Designing a minibinder against a Pseudomonas acyl carrier protein

The binder covers a surface of acyl carrier protein from the Pseudomonas syringae group where aromatic and aliphatic side chains lie among acidic ones, across short helices and their neighbouring loops. All structures and binding changes described here are computed rather than measured.

Target sequence: MSIEIVDYGVIDFIVKEIDGLNGFDKRAFETFSLASDVQNDLDVDGHDAFELMEHLFEYYEVDFEGYDHFRYFKPESFDIYNLFRPKHRRGQTPIYIGMLHEAVRDKVWDQKKLEARTWPSTPLYSHKSQIPLQGFDVRSK

Starting binder sequence: SNMTEDELVDEVMKSKEKTMFFLLVVLNYLERYPTSSKELKEIHSVVKKIAKRLAEQNGEFEEIYREAVSVGPEEVKEVIRKLLKLLKKVN

Here is the predicted structure of the unmutated complex.
Amino acid sequence: MSIEIVDYGVIDFIVKEIDGLNGFDKRAFETFSLASDVQNDLDVDGHDAFELMEHLFEYYEVDFEGYDHFRYFKPESFDIYNLFRPKHRRGQTPIYIGMLHEAVRDKVWDQKKLEARTWPSTPLYSHKSQIPLQGFDVRSK
Amino acid sequence: SNMTEDELVDEVMKSKEKTMFFLLVVLNYLERYPTSSKELKEIHSVVKKIAKRLAEQNGEFEEIYREAVSVGPEEVKEVIRKLLKLLKKVN
Repeated sequence: MSIEIVDYGVIDFIVKEIDGLNGFDKRAFETFSLASDVQNDLDVDGHDAFELMEHLFEYYEVDFEGYDHFRYFKPESFDIYNLFRPKHRRGQTPIYIGMLHEAVRDKVWDQKKLEARTWPSTPLYSHKSQIPLQGFDVRSK
Repeated sequence: SNMTEDELVDEVMKSKEKTMFFLLVVLNYLERYPTSSKELKEIHSVVKKIAKRLAEQNGEFEEIYREAVSVGPEEVKEVIRKLLKLLKKVN
């Protein structure tokens, strides 16, 4: 990975998508990094995982032919409606924010390339005000 | 809340890209896991509806739609592959 440039347009997009699907925990912004595990750290799985990946790939025109959804988001059993139900399982191959970021930059999901890399744990946002989320934030409620 | 079959098809057909992604994910599942008769029937029913709507929008899908209707659920993978191949070519 190039350490010079993080595309915050992509990061902001991902954060907004996760917030719309499952709620992004603004209180944990200090640990949010390219090394964040989409499923285990951000609680994106099941239908939310399907929607996140679909929205990302469609918006950024990423070639997803090589993407293996069930490598990362394995269901306990298959029902075509499970793609639209609450998540079940953990312990699959980890999928990191850095992988999403680089797939967008590459315009293709290349599993071998993305999984061979390590991602920095440097916080992506240094202040809460940098998080691109709006809404009914009643703070300390 | 319960999503009906028509609601699922409406959702996955919001765009060509979402249709393709859904079909790919279903195909990936069918290639990885043994699938029950019940699951195959459900997938086949959804795939037929997708193929029907594609054929209504673009006559190039008519032959695949007729195939989808004519085959049993156990043959749904080949229908999905054909849909994906043609979807990649159109537009």

The 91-residue binder lays its second helix across this surface, from the target's Phe50 and Glu54 to its Phe70 and Phe78. The first and third helices lie near the target's Tyr81 and Ile80, respectively, and the fifth reaches its Glu65. Every mutation is in the binder, and each mutant is made from the running best and compared with it.

1. Does K18V make the binder less effective in the prediction? Result: Yes, far less effective, and the starting design stays. Lys18, in helix 2, forms a salt bridge with the target's Glu51, packs against Glu54 and makes a backbone hydrogen bond with it. Valine is short, uncharged and less suited to a helix, any of which could matter here. The mutant has no reliable pose from which to read new contacts.

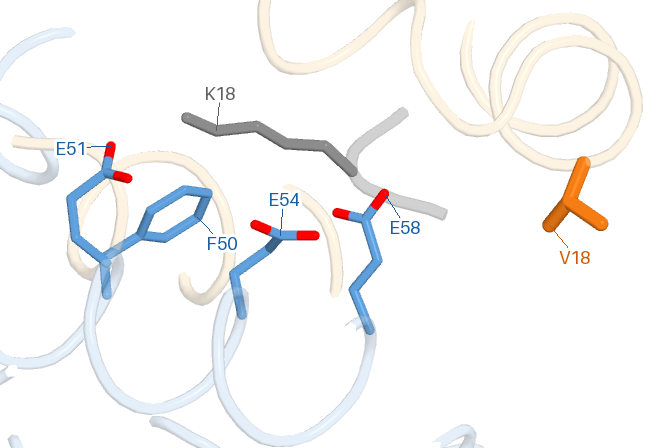
K18V laid onto the earlier pose near the target's Phe50, Glu51, Glu54 and Glu58, with the old side chain gray, the new one orange and target residues blue. Throughout, dashed lines are the polar contacts of just the one model drawn; the description keeps to bonds found in a majority of the models.

2. Is it true that E39L would leave predicted binding unaffected? Result: No, it rises, and this mutant becomes the running best. Glu39, in helix 3, only grazes the target's Phe78 and Asp79, whereas leucine packs against Phe78. The binder's Asn28 also gains packing on the target's Asp68 and Phe70, although Lys18 loses its backbone hydrogen bond. Closer contact with these aromatic rings may account for the gain.

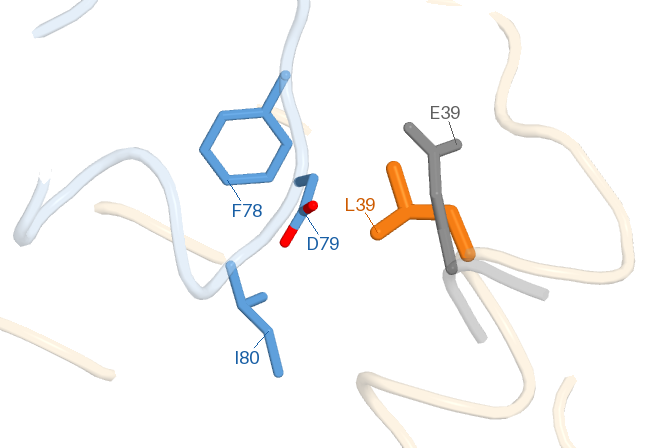
E39L beside the target's Phe78, Asp79 and Ile80.

3. Is the F21N mutant predicted to retain, exceed or fall short of the binding of the running best? Result: It falls far short and is dropped. Phe21, in helix 2, nestles among the target's Phe50, Met53, Glu54, Phe57, Phe64 and Tyr67. A small polar amide probably cannot fill this largely hydrophobic pocket, and the mutant cannot be placed on the target with confidence.

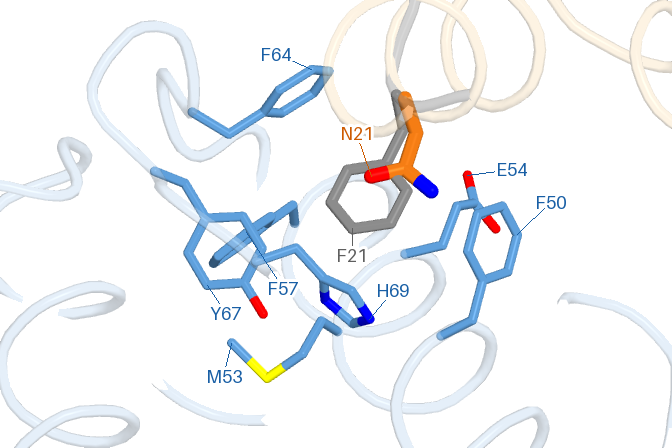
F21N laid onto the earlier pose among the target's Phe50, Met53, Phe57, Phe64 and Tyr67.

4. Does V25A weaken modelled binding? Result: Yes, so valine stays. One helical turn beyond Phe21, Val25 rests against the target's Phe50, His69, Phe70 and Leu83. Alanine only brushes His69 and Phe70, and the binder's Asn28 and Arg32 also lose their packing on Phe70. Valine's extra methyl groups seem to be needed to fill the space between helix and target.

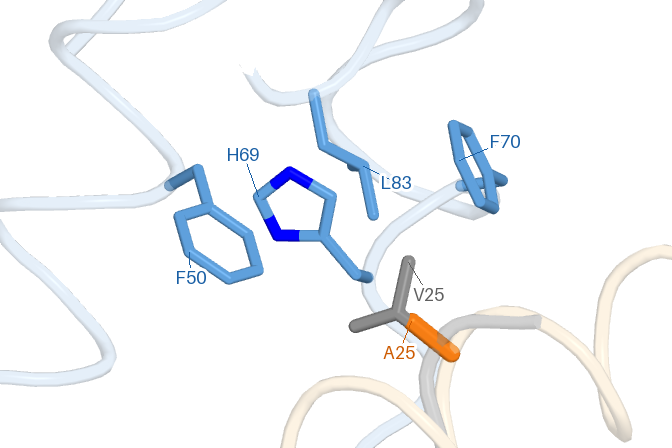
V25A with the target's Phe50, His69, Phe70 and Leu83.

5. Would E11R and L39Q together leave predicted binding unchanged? Result: No, it drops, and neither is kept. In helix 1, Arg11 turns a like-charge approach to the target's Glu51 into a salt bridge, but the binder's Lys18 loses that partner and pairs with Glu58 instead. Gln39 exchanges leucine's packing on the target's Phe78 for a hydrogen bond to its backbone. Either exchange could be the costly one.

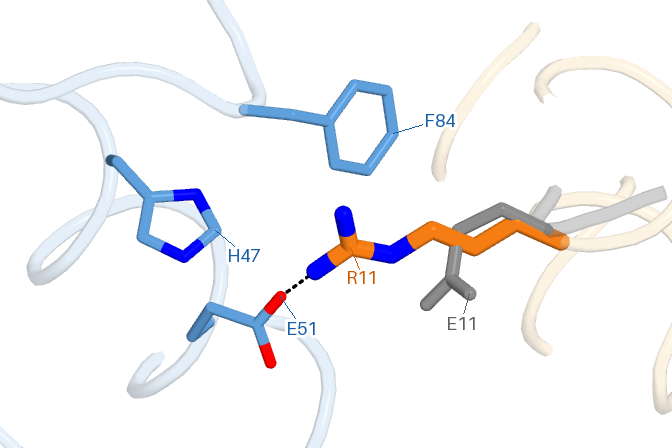
E11R near the target's His47, Glu51 and Phe84.

6. Is the mutant carrying L8M and F21M expected to match, exceed or fall short of the running best in binding? Result: It falls short and is set aside. Met8, in helix 1, keeps leucine's contacts with the target's Ile80, Tyr81 and Phe84, and Met21 touches the same pocket residues as phenylalanine. Nearby, however, the binder's Met20 loses the target's Phe64 and Val25 loses Phe50. This suggests a looser fit, though the pair cannot show which mutation causes it.

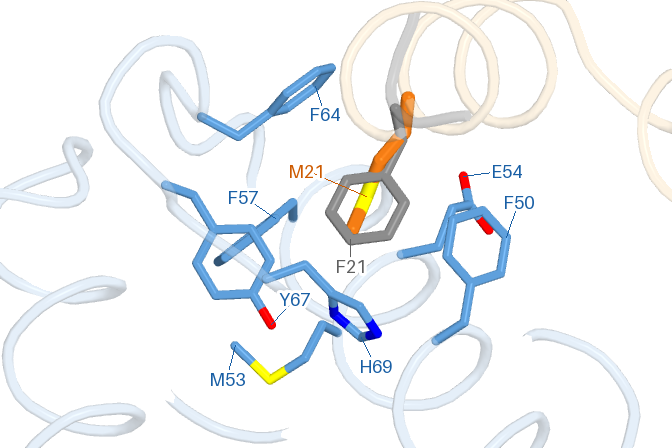
F21M among the target's Phe50, Met53, Phe57, Phe64 and Tyr67.

7. Does F21A render the binder less effective in the prediction? Result: Yes, far less effective, and Phe21 remains. Alanine is nonpolar, but a methyl group would leave most of the pocket around the target's Phe57 and Phe64 empty. As with asparagine, no dependable pose emerges, which suggests that this position needs bulk as well as hydrophobicity.

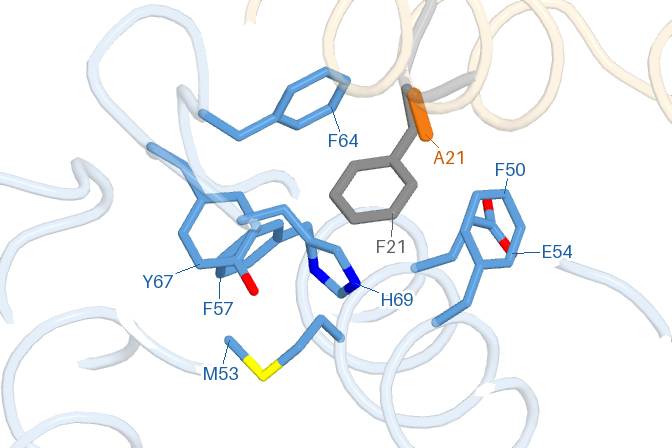
F21A laid onto the earlier pose among the target's Phe50, Met53, Phe57, Phe64 and Tyr67.

8. Is it true that Y29E would have no effect on computed binding? Result: No, binding drops, and tyrosine is retained. Tyr29, in helix 2, packs against the target's Phe70 and Phe78. With glutamate the binder shifts position, and the new side chain forms a salt bridge with the target's Arg90 while lying near the like-charged Asp68. That bridge apparently cannot make up for the lost aromatic packing and the disturbed contacts along the helix.

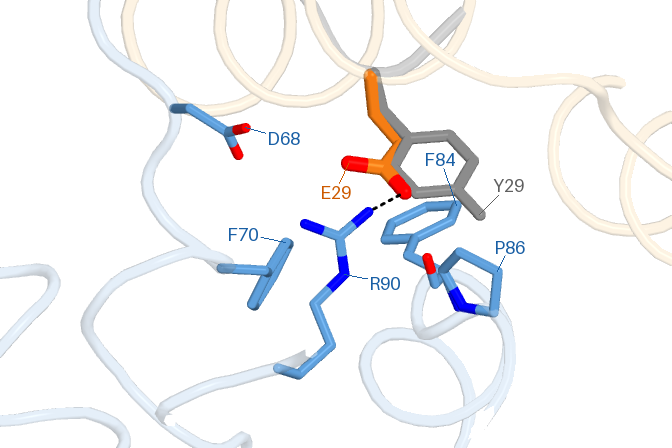
Y29E, with the old binder laid onto the new pose, near the target's Asp68, Phe70, Phe84 and Arg90.

9. Does F21M alone retain, exceed or fall short of the predicted binding of the running best? Result: It falls short and is not kept. Methionine again reaches the same pocket residues, but the binder's Phe22 and Val25 lose contact with the target's Phe50. F21M can therefore do harm without L8M. The loss is milder than with asparagine or alanine, suggesting that a flexible hydrophobic chain partly substitutes for a flat ring.

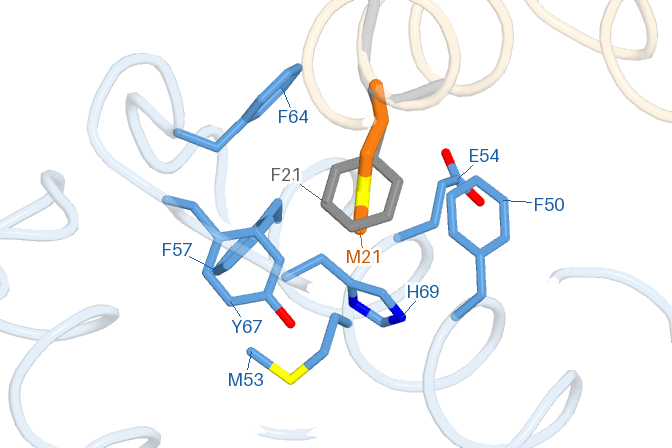
F21M as a single mutation, with the target's Phe50, Met53, Phe57, Phe64 and Tyr67.

10. Do E5I and K88R together make the binder less effective in the prediction? Result: No, more effective, and both join Leu39 in the running best. Position 5, in helix 1, makes only glancing contact with the target's Tyr81 before and after. In helix 5, Arg88 keeps lysine's salt bridges to the target's Asp63 and Glu65 and adds packing on Glu65. Arginine's broad charged group plausibly suits this acidic loop, but neither mutation is tested alone, so neither can take the credit.

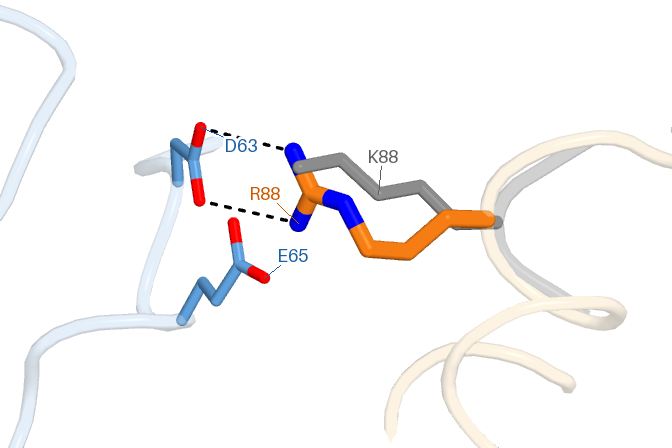
K88R beside the target's Asp63 and Glu65.

11. Would Y33L leave modelled binding as it is? Result: No, it drops, and Tyr33 stays. From the loop after helix 2, tyrosine lies against the target's Phe70 and Pro75. Leucine merely grazes Lys74, and the binder's Tyr29 loses Pro75 as well. Aromatic rings often pack well on proline, and leucine seems to lack the reach or flat face to do the same here.

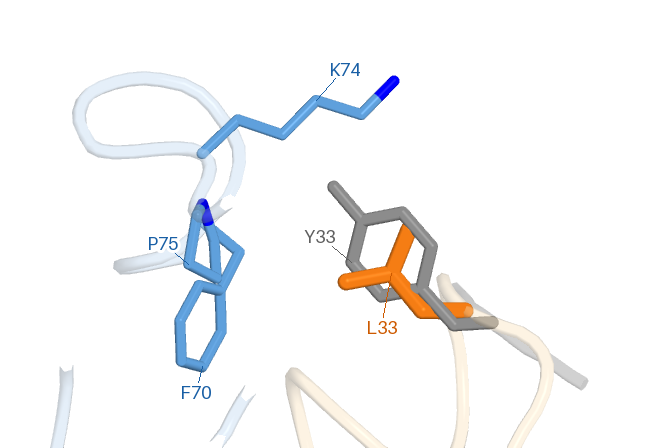
Y33L near the target's Phe70, Lys74 and Pro75.

12. Is R32Y predicted to retain, exceed or fall short of the binding of the running best? Result: It falls far short and is discarded. Arg32, at the end of helix 2, forms a salt bridge with the target's Asp68 and packs on Phe70 and Arg71, despite sharing the latter's charge. Tyrosine hardly reaches Asp68, and the binder's Met20, Val25 and Asn28 also lose contacts. Arginine's combination of length and charge appears to secure this end of the helix.

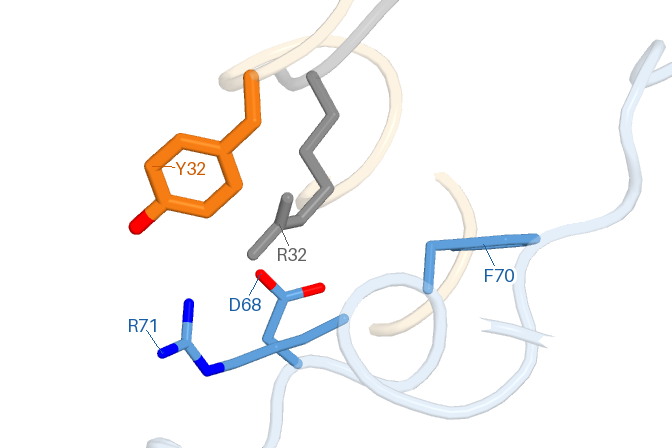
R32Y with the target's Asp68, Phe70 and Arg71.

13. Does L24M reduce predicted binding? Result: Yes, so leucine remains. Leu24, in helix 2, packs on the target's Phe64 and Tyr67 at the rim of the pocket, while methionine keeps only Phe64. The binder's Arg88 also loses its salt bridge to the target's Glu65. Leucine's branched shape may fit this rim better than a straight, flexible chain.

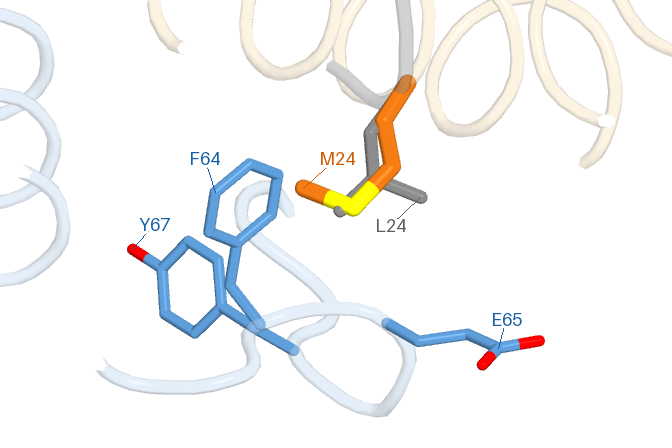
L24M beside the target's Phe64, Glu65 and Tyr67.

14. Is it true that F22L would leave computed binding unaffected? Result: No, it drops, and the mutation is not carried forward. Phe22, in helix 2, spans the target's Phe50, Ile80 and Leu83, whereas leucine reaches only Phe50. Both side chains are hydrophobic, so the loss probably reflects size and shape.

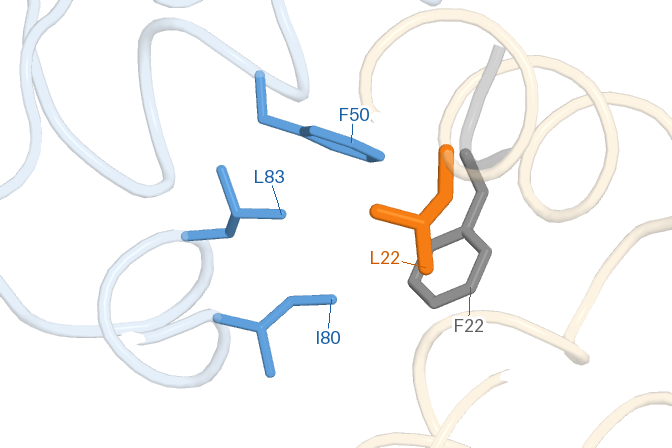
F22L with the target's Phe50, Ile80 and Leu83.

15. Is the L39D mutant expected to match, exceed or fall short of the running best in binding? Result: It exceeds it and becomes the running best. Aspartate still packs on the target's Phe78 but gives up leucine's contact with Asp79, and the binder's Ile43 now reaches Phe78 too. Hydrophobicity is evidently not required here. Leucine and aspartate are both shorter than glutamate and glutamine, so compactness may help, though the contacts do not fully explain the gain.

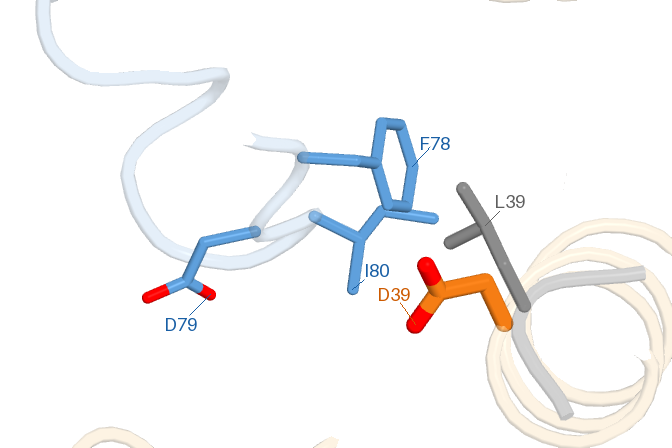
L39D beside the target's Phe78, Asp79 and Ile80.

16. Do E17H and Y33D together weaken predicted binding? Result: Yes, and neither is kept. At the start of helix 2, His17 removes a like-charge approach to the target's Glu58, hydrogen bonds to Glu54 and adds packing on Phe57 and Phe64. Asp33, however, loses tyrosine's contacts with the target's Phe70 and Pro75. The resemblance to Y33L makes position 33 a likely cause, but the effect of His17 alone is unknown.

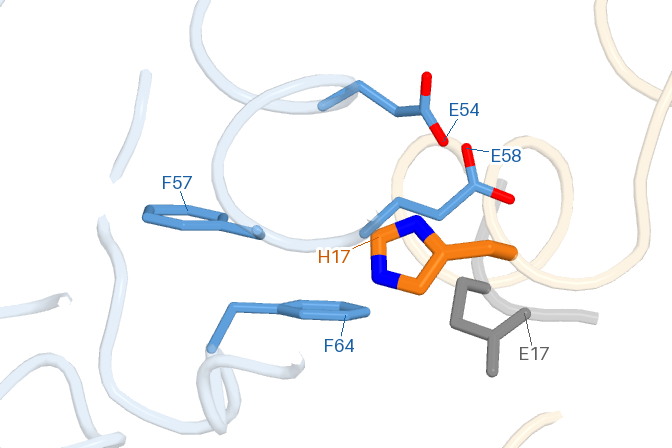
E17H near the target's Glu54, Phe57, Glu58 and Phe64.

17. Would E17R and F22I together leave modelled binding unchanged? Result: No, it drops sharply, and the running best stands. Arg17 gains a salt bridge to the target's Glu58 and hydrogen bonds to the backbone of Phe57 and Val62. Ile22, like leucine earlier, keeps the target's Phe50 but loses Ile80 and Leu83. The binder's Ser15 also loses its hydrogen bond to Glu58, and Lys18 its salt bridge to Glu51. These losses seem to outweigh the gains, although the share due to each mutation is unclear.

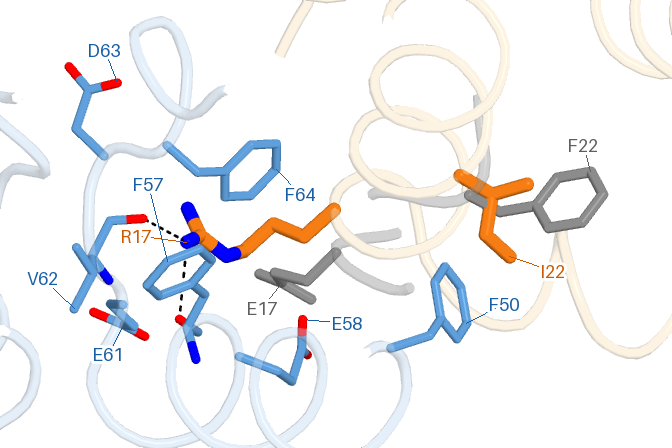
E17R and F22I with the target's Phe50, Phe57, Glu58, Glu61 and Val62.

The best design overall is mutant 15, which differs from the start by E5I, E39D and K88R. It is predicted to bind far better than the starting design, and its modelled interface is confident.

Final binder sequence: SNMTIDELVDEVMKSKEKTMFFLLVVLNYLERYPTSSKDLKEIHSVVKKIAKRLAEQNGEFEEIYREAVSVGPEEVKEVIRKLLKLLRKVN

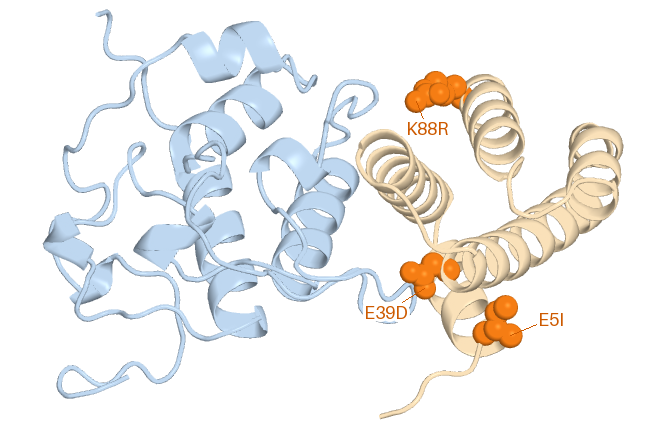
The final complex, with the target pale blue, the binder pale orange and side chains that differ from the start as orange spheres.

For this target, the predictions favor a helix with closely fitted hydrophobic side chains. On the binder, position 21 needs a large ring for the pocket around the target's Phe57 and Phe64, and position 22 needs one to span Phe50, Ile80 and Leu83. Branched Leu24 and Val25 fill the spaces alongside, while Tyr29 and Tyr33 cover the target's Phe70, Pro75 and Phe78.

At the edges, the predictions favor long, positively charged side chains: the binder's Lys18 facing the target's Glu51, and Arg32 facing Asp68. Arg88, facing Glu65, is supported only together with Ile5. Binder position 39 does best with a compact aspartate beside the target's Phe78.

The predictions argue against shrinking the central hydrophobic residues, replacing them with methionine or polar side chains, or removing the charges at positions 18 and 32. They also warn against adding a salt bridge at the expense of existing packing or charge pairs.